The target is [Ribosomal protein bS18]-alanine N-acetyltransferase from Vagococcus penaei, and the binder is an antibody Fv.

Target sequence: MRLAVDLFDLSQSAFLASGSPWTESQFTESFANHQLFYILFYDEQSVVQGYICCQWVLDEAELLLIAVHPELRGQSIASRLIQQAREYLMKQKVIQFYLEVRASNQSAQMVYLKNQFQIVGERKNYYHQPKETAIIMATKLQEE
Starting antibody, heavy (H:) and light (L:) variable domains: VH: DVQLQESGPGLVKPSQSLSLTCTVTGYPITYKGYWNWIRQFPGNELEWMGYIDYDGDIDYNPSLKSRISITRDTSKNQFFLQLNPVTTEDTATYYCARSYFAGLTVKYWGQGTLVTVSA VL: DIKMTQSPSLMSASPGEKVTMTCSASSSVIVVYWYQQKPRSSPKPWIYLTSNLASGVPARFSGSGSGTSYSLTISSMEAEDAATYYCQQGTDNLVTFGAGTKLEIK

Backbone model:
Amino acid sequence: MRLAVDLFDLSQSAFLASGSPWTESQFTESFANHQLFYILFYDEQSVVQGYICCQWVLDEAELLLIAVHPELRGQSIASRLIQQAREYLMKQKVIQFYLEVRASNQSAQMVYLKNQFQIVGERKNYYHQPKETAIIMATKLQEE
Amino acid sequence: DVQLQESGPGLVKPSQSLSLTCTVTGYPITYKGYWNWIRQFPGNELEWMGYIDYDGDIDYNPSLKSRISITRDTSKNQFFLQLNPVTTEDTATYYCARSYFAGLTVKYWGQGTLVTVSA
Amino acid sequence: DIKMTQSPSLMSASPGEKVTMTCSASSSVIVVYWYQQKPRSSPKPWIYLTSNLASGVPARFSGSGSGTSYSLTISSMEAEDAATYYCQQGTDNLVTFGAGTKLEIK
Repeated sequence: MRLAVDLFDLSQSAFLASGSPWTESQFTESFANHQLFYILFYDEQSVVQGYICCQWVLDEAELLLIAVHPELRGQSIASRLIQQAREYLMKQKVIQFYLEVRASNQSAQMVYLKNQFQIVGERKNYYHQPKETAIIMATKLQEE
Repeated sequence: DVQLQESGPGLVKPSQSLSLTCTVTGYPITYKGYWNWIRQFPGNELEWMGYIDYDGDIDYNPSLKSRISITRDTSKNQFFLQLNPVTTEDTATYYCARSYFAGLTVKYWGQGTLVTVSA
Repeated sequence: DIKMTQSPSLMSASPGEKVTMTCSASSSVIVVYWYQQKPRSSPKPWIYLTSNLASGVPARFSGSGSGTSYSLTISSMEAEDAATYYCQQGTDNLVTFGAGTKLEIK
């Protein structure tokens, strides 16, 4: 599937040290999962340059992946994607929006803090290669 | 809509094993979630006992670690509590419950089932 | 293990009174959660993440605090608010509940 290839290639670029967290086939499978949704950012040539993938279950949601092409960093694209996901989830009456992030990934944590997420917990030894604590962050979604 | 229902014997003798089943409907236990056992003593104190998560990983309250086992059967969408051996101090109402992450709000609760431990 | 101490264990309030109950942690926690429980019912989530009201919770409820000291406040007591309230923390995946504050209507 062409979109899955595009997201995989973008993710290979966006996640330099580890490469894409999902394989191309995992992106393909995600499109059939009714609990997941994507918001995509396209450039003027209709090339995907950013995405957010979220899981929505009951009245809770989780940001699973977010990526922005490295050459487009500093343009608030990640914040725009997060805000669009918040708006979609609020329409669905979702009340809590969560994520997990490596404790060492301070740049991502700063983006999330600027987008109203706060640290609410930790999961020791959650990540592997290398082993590392996950920081759990959450934001309340407003009923309006 | 997710529902949780506890089942098992309401009376257990001291030194024997307490075994309870939580049946989950409306949501697969292999999807994101932490499947907890929590009990409430006759004096109304709540104690978190442990969980089994969506991947099958477990964690237990250290106070119970030598006596507790939590398992699951994903084909029946059930998870189980075993506490062995029991004493009269284990008399309580037992709840199964779901939280989205470990340590966060325990959002969905069963009705609870009273287990009395007496001779 | 972090011990959660709730105070008072029992209190009464007349309709319209402001109610405040406290939850103290034996060492610093990140956030607390509050539950309301009425007789013969399971606990219900009431306040998330220290200050976020659960769906359907009246606006007269609020939560606040940080570190080791947290509180639940009802700005104007109503008869339906009579219940037992529990606080909870979950630092390092270990869940600990307070012993509860029973709130009665006068």

Every structure here is computed, and every change in binding reflects how a structure prediction model rates that variant's interface; nothing has been measured. Residues are numbered sequentially along each chain shown, not by an antibody numbering scheme.

Relative to the best design so far, which is still the starting antibody, H:Tyr100Lys + L:Ile30Ala makes the binder a far poorer predicted binder of the target. H:Tyr100 sits in CDR-H3, where it packs on the target's Glu60, Glu62 and Tyr98 and hydrogen-bonds to Glu62. L:Ile30, in CDR-L1, covers the target's Ile119 and Val120. With both mutations in place the model no longer settles on a reliable placement, so there are no new contacts to interpret. Lysine might seem attractive beside two glutamates, but it lacks tyrosine's aromatic ring, which may matter here. The starting antibody stays the best design so far.

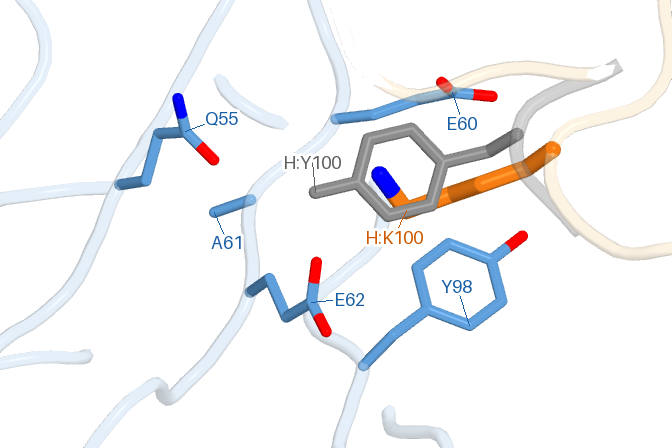
Close-up of H:Tyr100Lys near the target's Glu60, Glu62 and Tyr98, with the old side chain in gray, the new one in orange and the target's residues in blue. Dashes in these pictures mark polar contacts in a single prediction; only those that persist from model to model count as bonds in the text.

H:Tyr34Ala + H:Leu104Phe + L:Val31Leu: predicted binding holds steady versus the best design so far. H:Tyr34, in CDR-H1, packs on and hydrogen-bonds to the target's Arg123, and alanine gives up both contacts. H:Leu104, in CDR-H3, packs on the target's Tyr98; phenylalanine keeps that contact and adds Val120 and Ile136. L:Leu31, in CDR-L1, still packs on Val120, as valine does. A plausible reading is that the larger ring's added hydrophobic contact offsets the loss at Arg123, though the mutations are not separated. This mutant is not carried forward.

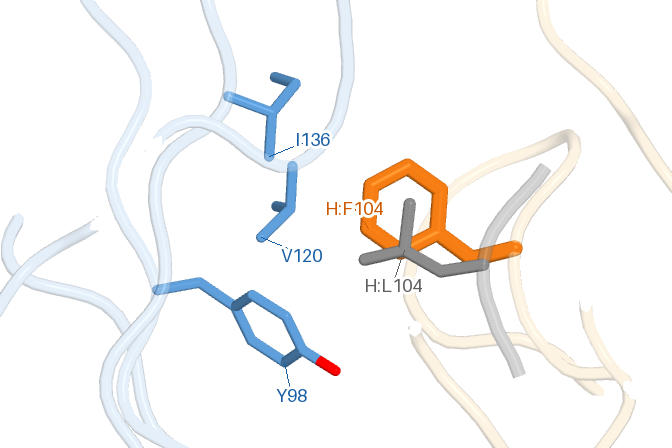
Close-up of H:Leu104Phe beside the target's Tyr98, Val120 and Ile136.

Regarding the target, the H:Phe101Ile + L:Asn93His mutant is a better predicted binder than the best design so far. H:Phe101, in CDR-H3, packs on the target's Glu62, Tyr98, Glu100 and Ile136, while isoleucine keeps only Tyr98. L:Asn93, in CDR-L3, makes faint contact with Glu122 and Arg123; histidine packs on Arg123. Elsewhere, H:Tyr27 gains Leu58 and H:Tyr100 gains Val57 and Ala61, while H:Tyr34 lets go of Arg123. The gain may come from this rearrangement rather than from the smaller side chain at 101, but the contacts don't settle it. Both mutations are carried forward.

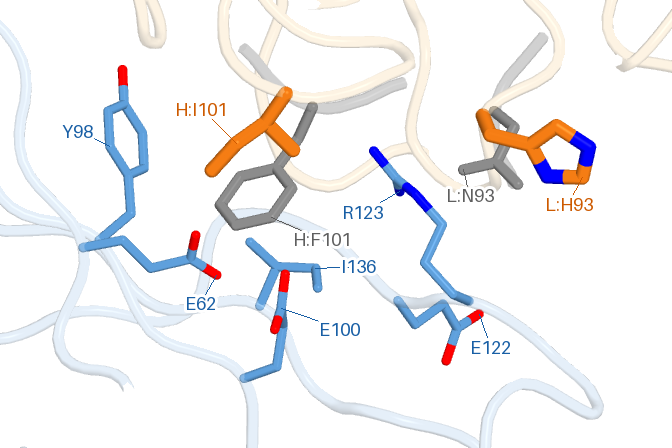
Close-up of H:Phe101Ile and L:Asn93His, with the target's Tyr98, Glu100, Arg123 and Ile136 among the residues drawn.

Relative to the best design so far, H:Ile101Leu + H:Ala102Ser makes the binder a poorer predicted binder of the target. H:Ile101 packs on the target's Tyr98; leucine loses that and only grazes Glu100 and Ile136. Next to it in CDR-H3, H:Ala102 hydrogen-bonds to Arg123 through its backbone. Serine keeps that bond and adds one from its side chain. The extra polar contact apparently doesn't make up for the lost hydrophobic packing. The best design so far keeps isoleucine and alanine.

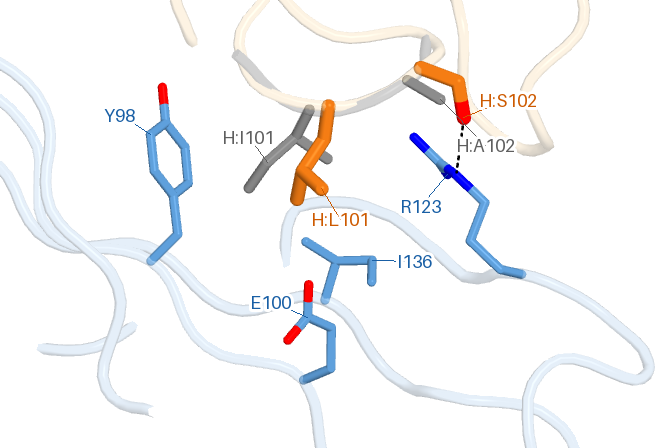
Close-up of H:Ile101Leu and H:Ala102Ser near the target's Tyr98, Glu100, Arg123 and Ile136.

H:Tyr31Phe + H:Arg98Leu: predicted binding deteriorates sharply versus the best design so far. H:Tyr31, in CDR-H1, packs on the target's Gln35, and phenylalanine does the same. H:Arg98, at the start of CDR-H3, lies close to Val57, Leu58 and Glu60 without firm contact, and leucine makes no lasting contact at all. H:Tyr100 also loses its contacts with Glu62, and L:His93 comes away from Arg123. Removing a positive charge close to the acidic Glu60 is a likely part of the cost. Neither mutation is kept.

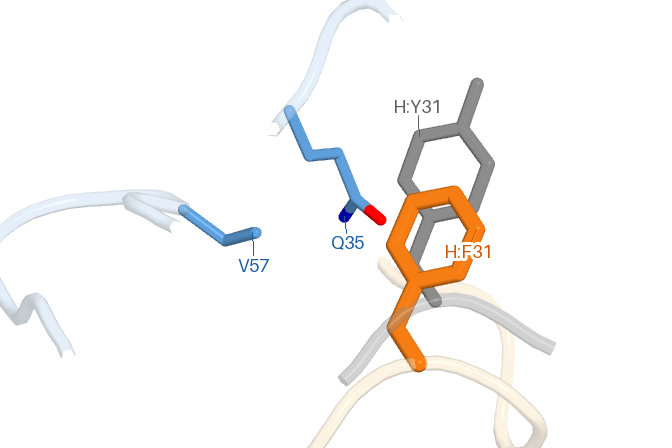
Close-up of H:Tyr31Phe beside the target's Gln35 and Val57.

Regarding the target, the H:Ile101Phe + H:Leu104Phe mutant is a better predicted binder than the best design so far. The first mutation restores the starting residue at 101, and the ring packs on the target's Tyr98, Glu100 and Ile136, where isoleucine reaches only Tyr98. H:Phe104 extends leucine's contact with Tyr98 to Val120 and Ile136. L:Asp92, in CDR-L3, also forms a salt bridge with Lys124. Two aromatic rings probably fill this largely hydrophobic patch more fully than two aliphatic side chains. Both phenylalanines are carried forward.

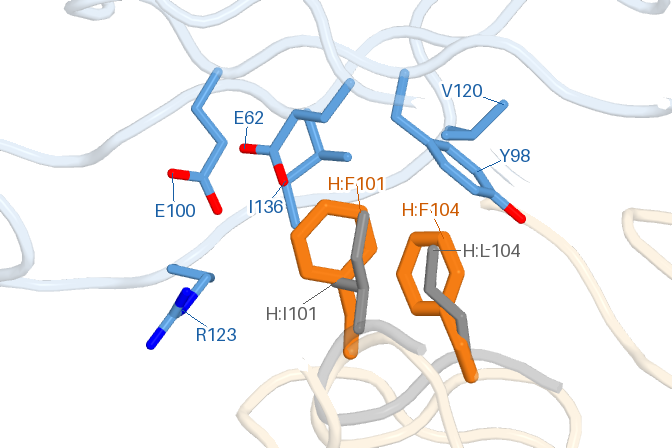
Close-up of H:Ile101Phe and H:Leu104Phe near the target's Tyr98, Glu100, Val120 and Ile136.

Relative to the best design so far, H:Phe101Ile + L:Asp92Asn makes an equivalent predicted binder of the target. Isoleucine again gives up Glu100 and Ile136 and keeps Tyr98. L:Asp92 packs on the target's Lys124 and forms a salt bridge with it; asparagine keeps the packing and replaces the salt bridge with a hydrogen bond to the lysine's backbone. Because asparagine is polar and close to aspartate in size, it may be a fair stand-in here. With no gain, the best design so far keeps H:Phe101 and L:Asp92.

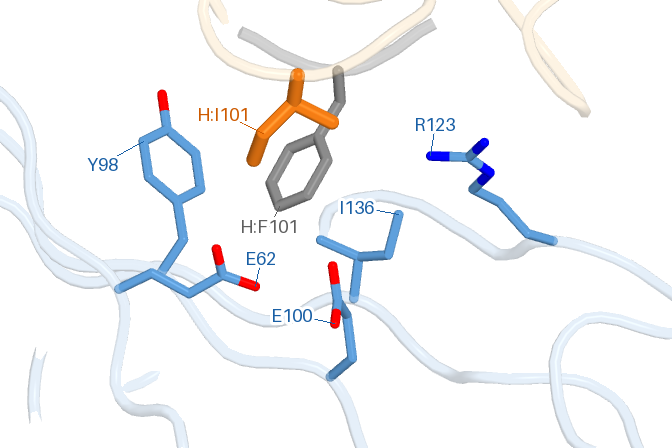
Close-up of H:Phe101Ile near the target's Tyr98, Glu100 and Ile136.

H:Tyr31His + L:Asp92Tyr: predicted binding deteriorates versus the best design so far. H:His31 still packs on the target's Gln35 and adds a hydrogen bond to it. L:Tyr92 loses the salt bridge and packing on Lys124 and packs on Glu122 instead. The neighboring L:Thr91 gains backbone hydrogen bonds to Glu122 and Arg123, while L:Tyr48 loses its bond to Gln96. Trading a negative charge for a bulky neutral ring beside a lysine is the likelier weakness, though the two mutations are not separated. The mutant is set aside.

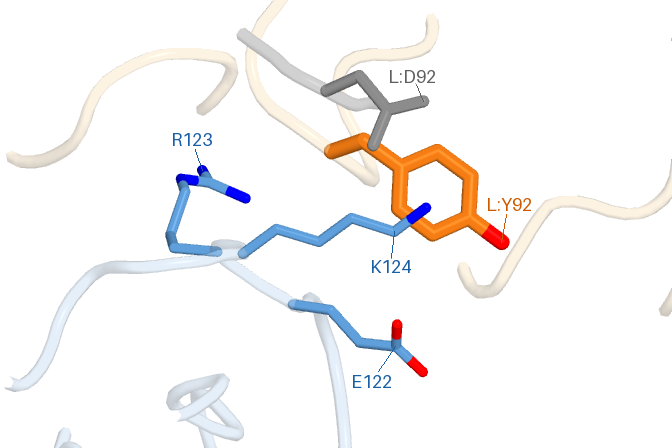
Close-up of L:Asp92Tyr near the target's Glu122, Arg123 and Lys124.

Regarding the target, the H:Phe104Tyr + H:Tyr108Leu mutant is a far worse predicted binder than the best design so far. H:Phe104 packs on the target's Tyr98, Val120 and Ile136, and H:Tyr108, near the end of CDR-H3, packs on Leu58. The model finds no dependable placement for this mutant, so its contacts can't explain the drop or divide it between the two positions. The best design so far is unchanged.

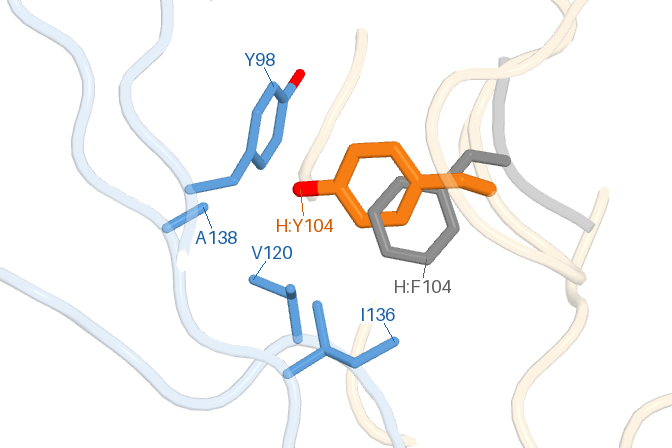
Close-up of H:Phe104Tyr near the target's Tyr98, Val120 and Ile136.

Relative to the best design so far, H:Tyr27Ile + H:Phe104Tyr makes the binder a far poorer predicted binder of the target. H:Tyr27, in CDR-H1, packs on the target's Val57 and Leu58; isoleucine keeps only Leu58. H:Tyr104 touches the same three residues as phenylalanine does. H:Tyr100 loses Val57 and its hydrogen bond to Glu62. Tyrosine's added polar group may sit poorly against a mostly hydrophobic patch, but the loss at H:27 could matter as much. Neither mutation is kept.

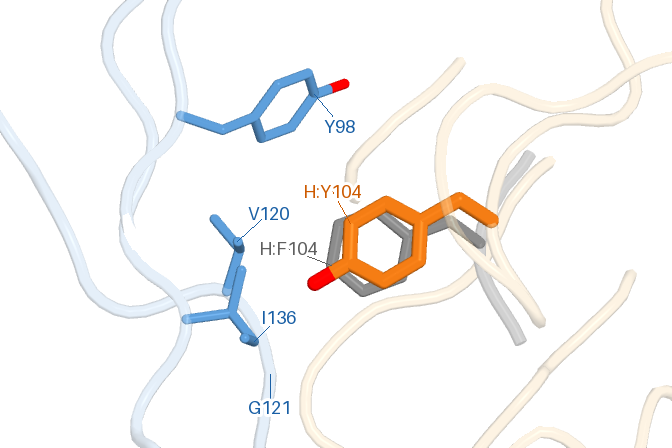
Close-up of H:Phe104Tyr near the target's Tyr98, Val120 and Ile136.

H:Val106Phe + L:His93Asp + L:Val95Thr: predicted binding improves over the best design so far. H:Val106 lies in CDR-H3, and L:His93 and L:Val95 in CDR-L3. None of the three has a steady contact with the target before the change, and none gains one after it. The contacts therefore don't explain the improvement. An indirect effect on the loops is possible, but nothing here shows it. All three mutations are carried forward together, with the credit undivided.

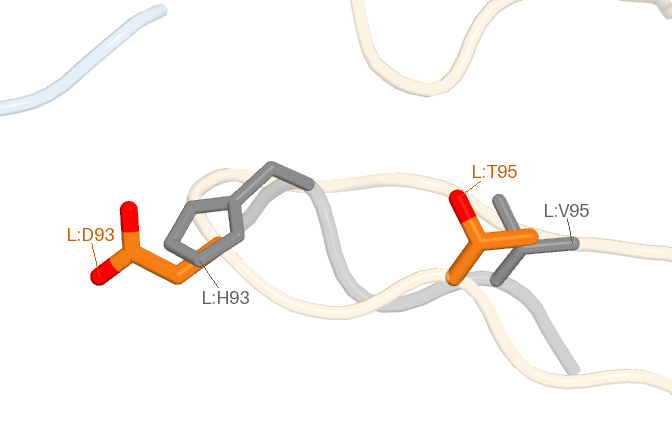
Close-up of L:His93Asp and L:Val95Thr, with no target residue close enough to be drawn.

Regarding the target, the H:Tyr31Phe + H:Tyr108Asp + L:Tyr48Phe mutant is a far worse predicted binder than the best design so far. H:Phe31 still packs on the target's Gln35. H:Tyr108 packs on Leu58, a contact aspartate loses entirely. L:Tyr48, a framework residue, packs on and hydrogen-bonds to Gln96; phenylalanine keeps only the packing. A small, charged aspartate is a poor replacement for an aromatic ring against leucine, which may account for part of the drop. The best design so far keeps all three tyrosines.

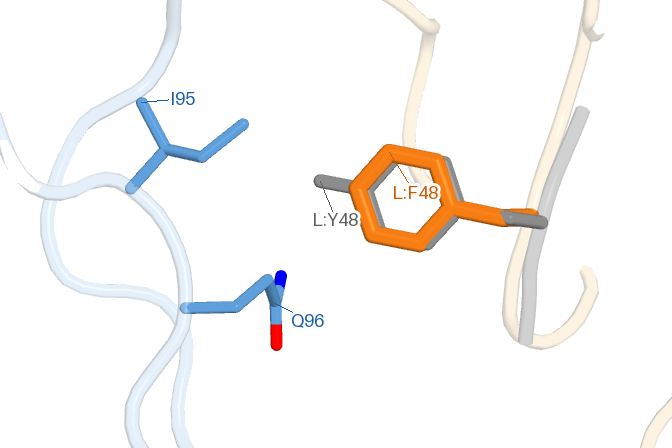
Close-up of L:Tyr48Phe near the target's Ile95 and Gln96.

Relative to the best design so far, H:Arg98Tyr + H:Lys107Thr + L:Asp92His makes the binder a far poorer predicted binder of the target. H:Arg98 and H:Lys107, both in CDR-H3, form salt bridges with the target's Glu60 and Asp59. Tyrosine and threonine leave only faint contacts with Val57 and Glu60. L:Asp92 packs on Lys124 and hydrogen-bonds to its backbone, while histidine scarcely reaches it. Losing charges that complement the target's is the probable common thread. The three original residues remain.

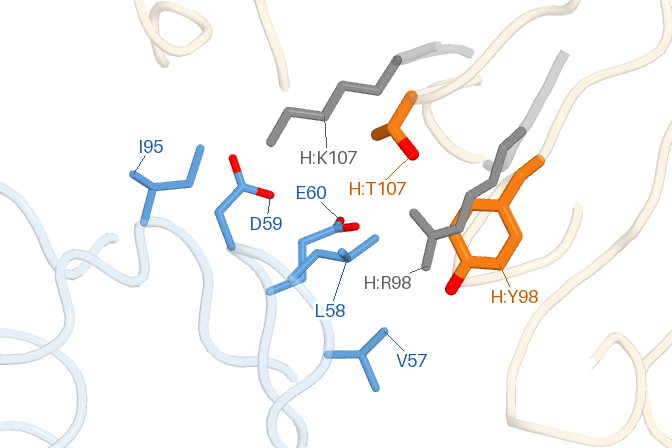
Close-up of H:Arg98Tyr and H:Lys107Thr near the target's Val57, Leu58, Asp59 and Glu60.

H:Phe104Leu + L:Asp93Asn: predicted binding deteriorates versus the best design so far. H:Leu104 keeps the target's Tyr98 but loses Val120 and Ile136. L:Asp93 has no steady target contact, whereas asparagine packs on Arg123. L:Asp92 also loses its hydrogen bond to the backbone of Lys124. The smaller side chain at 104 covers less hydrophobic surface, which fits the decline, though L:93 changes too. Phenylalanine and aspartate stay.

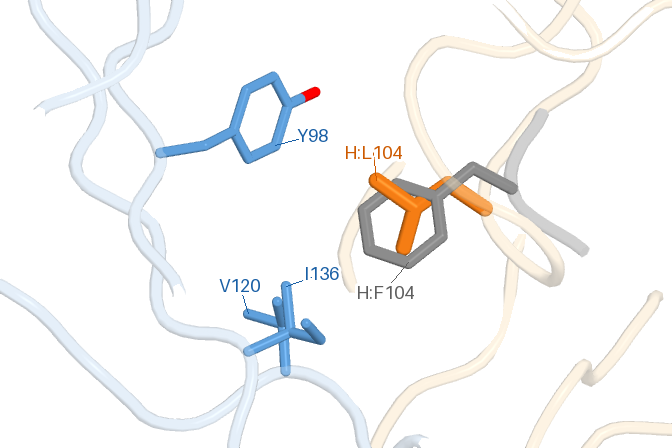
Close-up of H:Phe104Leu near the target's Tyr98, Val120 and Ile136.

Regarding the target, the H:Tyr100Gly + L:Asn52Arg mutant is a far worse predicted binder than the best design so far. H:Tyr100 packs on the target's Val57, Glu60, Glu62 and Tyr98 and hydrogen-bonds to Glu62; glycine, with no side chain to offer, only brushes Glu60. L:Asn52, in CDR-L2, packs on and hydrogen-bonds to Lys140. Arginine keeps the packing but bonds to Gln118 instead. H:Phe101 shifts toward Val57, Glu60 and Ala61, leaving Tyr98 and Ile136. Loss of the large aromatic side chain is a likely contributor. Neither mutation is kept.

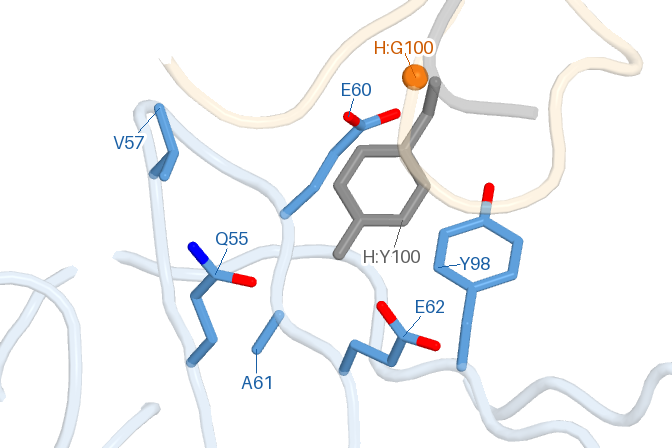
Close-up of H:Tyr100Gly near the target's Val57, Glu60, Glu62 and Tyr98.

Relative to the best design so far, H:Tyr31Ser + H:Tyr51Asp + H:Arg98Phe makes the binder a far poorer predicted binder of the target. H:Ser31 loses the target's Gln35, H:Asp51 in CDR-H2 loses a faint contact with Arg123, and H:Phe98 loses the salt bridge with Glu60. H:Lys107 now pairs with Glu60 and H:Lys32 with Glu100, yet these new salt bridges don't rescue the prediction. An uncharged phenylalanine cannot replace arginine's ionic contact, a plausible part of the loss. The best design so far stands.

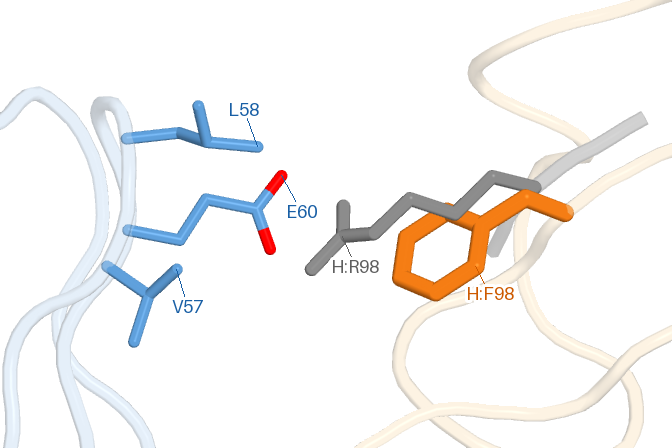
Close-up of H:Arg98Phe near the target's Val57, Leu58 and Glu60.

The overall best is therefore the design that gained H:Val106Phe, L:His93Asp and L:Val95Thr. Compared with the starting antibody, it carries H:Leu104Phe, H:Val106Phe, L:Asn93Asp and L:Val95Thr, and it is predicted to bind far better.

Final design: VH: DVQLQESGPGLVKPSQSLSLTCTVTGYPITYKGYWNWIRQFPGNELEWMGYIDYDGDIDYNPSLKSRISITRDTSKNQFFLQLNPVTTEDTATYYCARSYFAGFTFKYWGQGTLVTVSA VL: DIKMTQSPSLMSASPGEKVTMTCSASSSVIVVYWYQQKPRSSPKPWIYLTSNLASGVPARFSGSGSGTSYSLTISSMEAEDAATYYCQQGTDDLTTFGAGTKLEIK

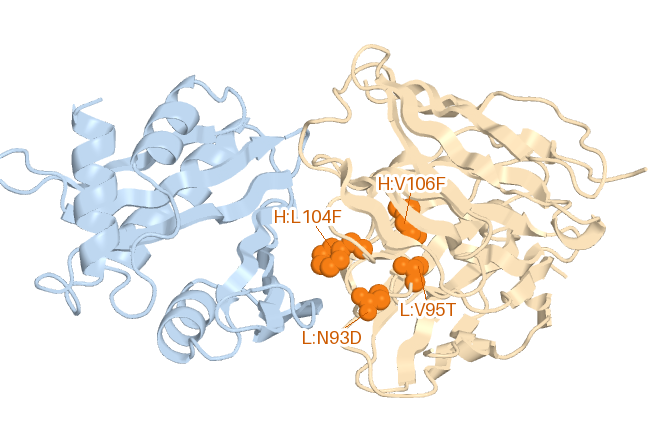
The whole final complex, with the target in pale blue, the binder in pale orange and the side chains that differ from the start as orange spheres.

The predictions favor a binder that presents aromatic side chains to the target's hydrophobic patches and positive charges to its acidic ones. CDR-H3 carries much of this interface. At H:100, tyrosine serves Val57, Glu60, Glu62 and Tyr98, and both the lysine and glycine mutants fall far behind, each alongside a second mutation. At H:104, phenylalanine suits Tyr98, Val120 and Ile136: leucine covers less, and both tyrosine mutants do much worse in combination with other changes. H:101 is more forgiving, since phenylalanine and isoleucine both appear in strong designs, while leucine appears only in a weaker one.

Around Asp59 and Glu60, the predictions favor keeping H:Lys107 and H:Arg98; every mutant with an uncharged residue at H:98 drops sharply, though never on its own. H:Tyr27 and H:Tyr108 cover Leu58, and their replacements also fare badly in company. On the light chain, a small acidic or amide side chain at L:92 suits Lys124 better than tyrosine or histidine seems to, while L:Tyr48 and L:Asn52 offer polar contacts to Gln96 and Lys140. What to avoid, then, is stripping aromatic bulk from H:100, adding polarity at H:104 or neutralizing H:98. The benefit from H:106, L:93 and L:95 remains unexplained, a reminder that residues without direct target contact can still matter to a prediction.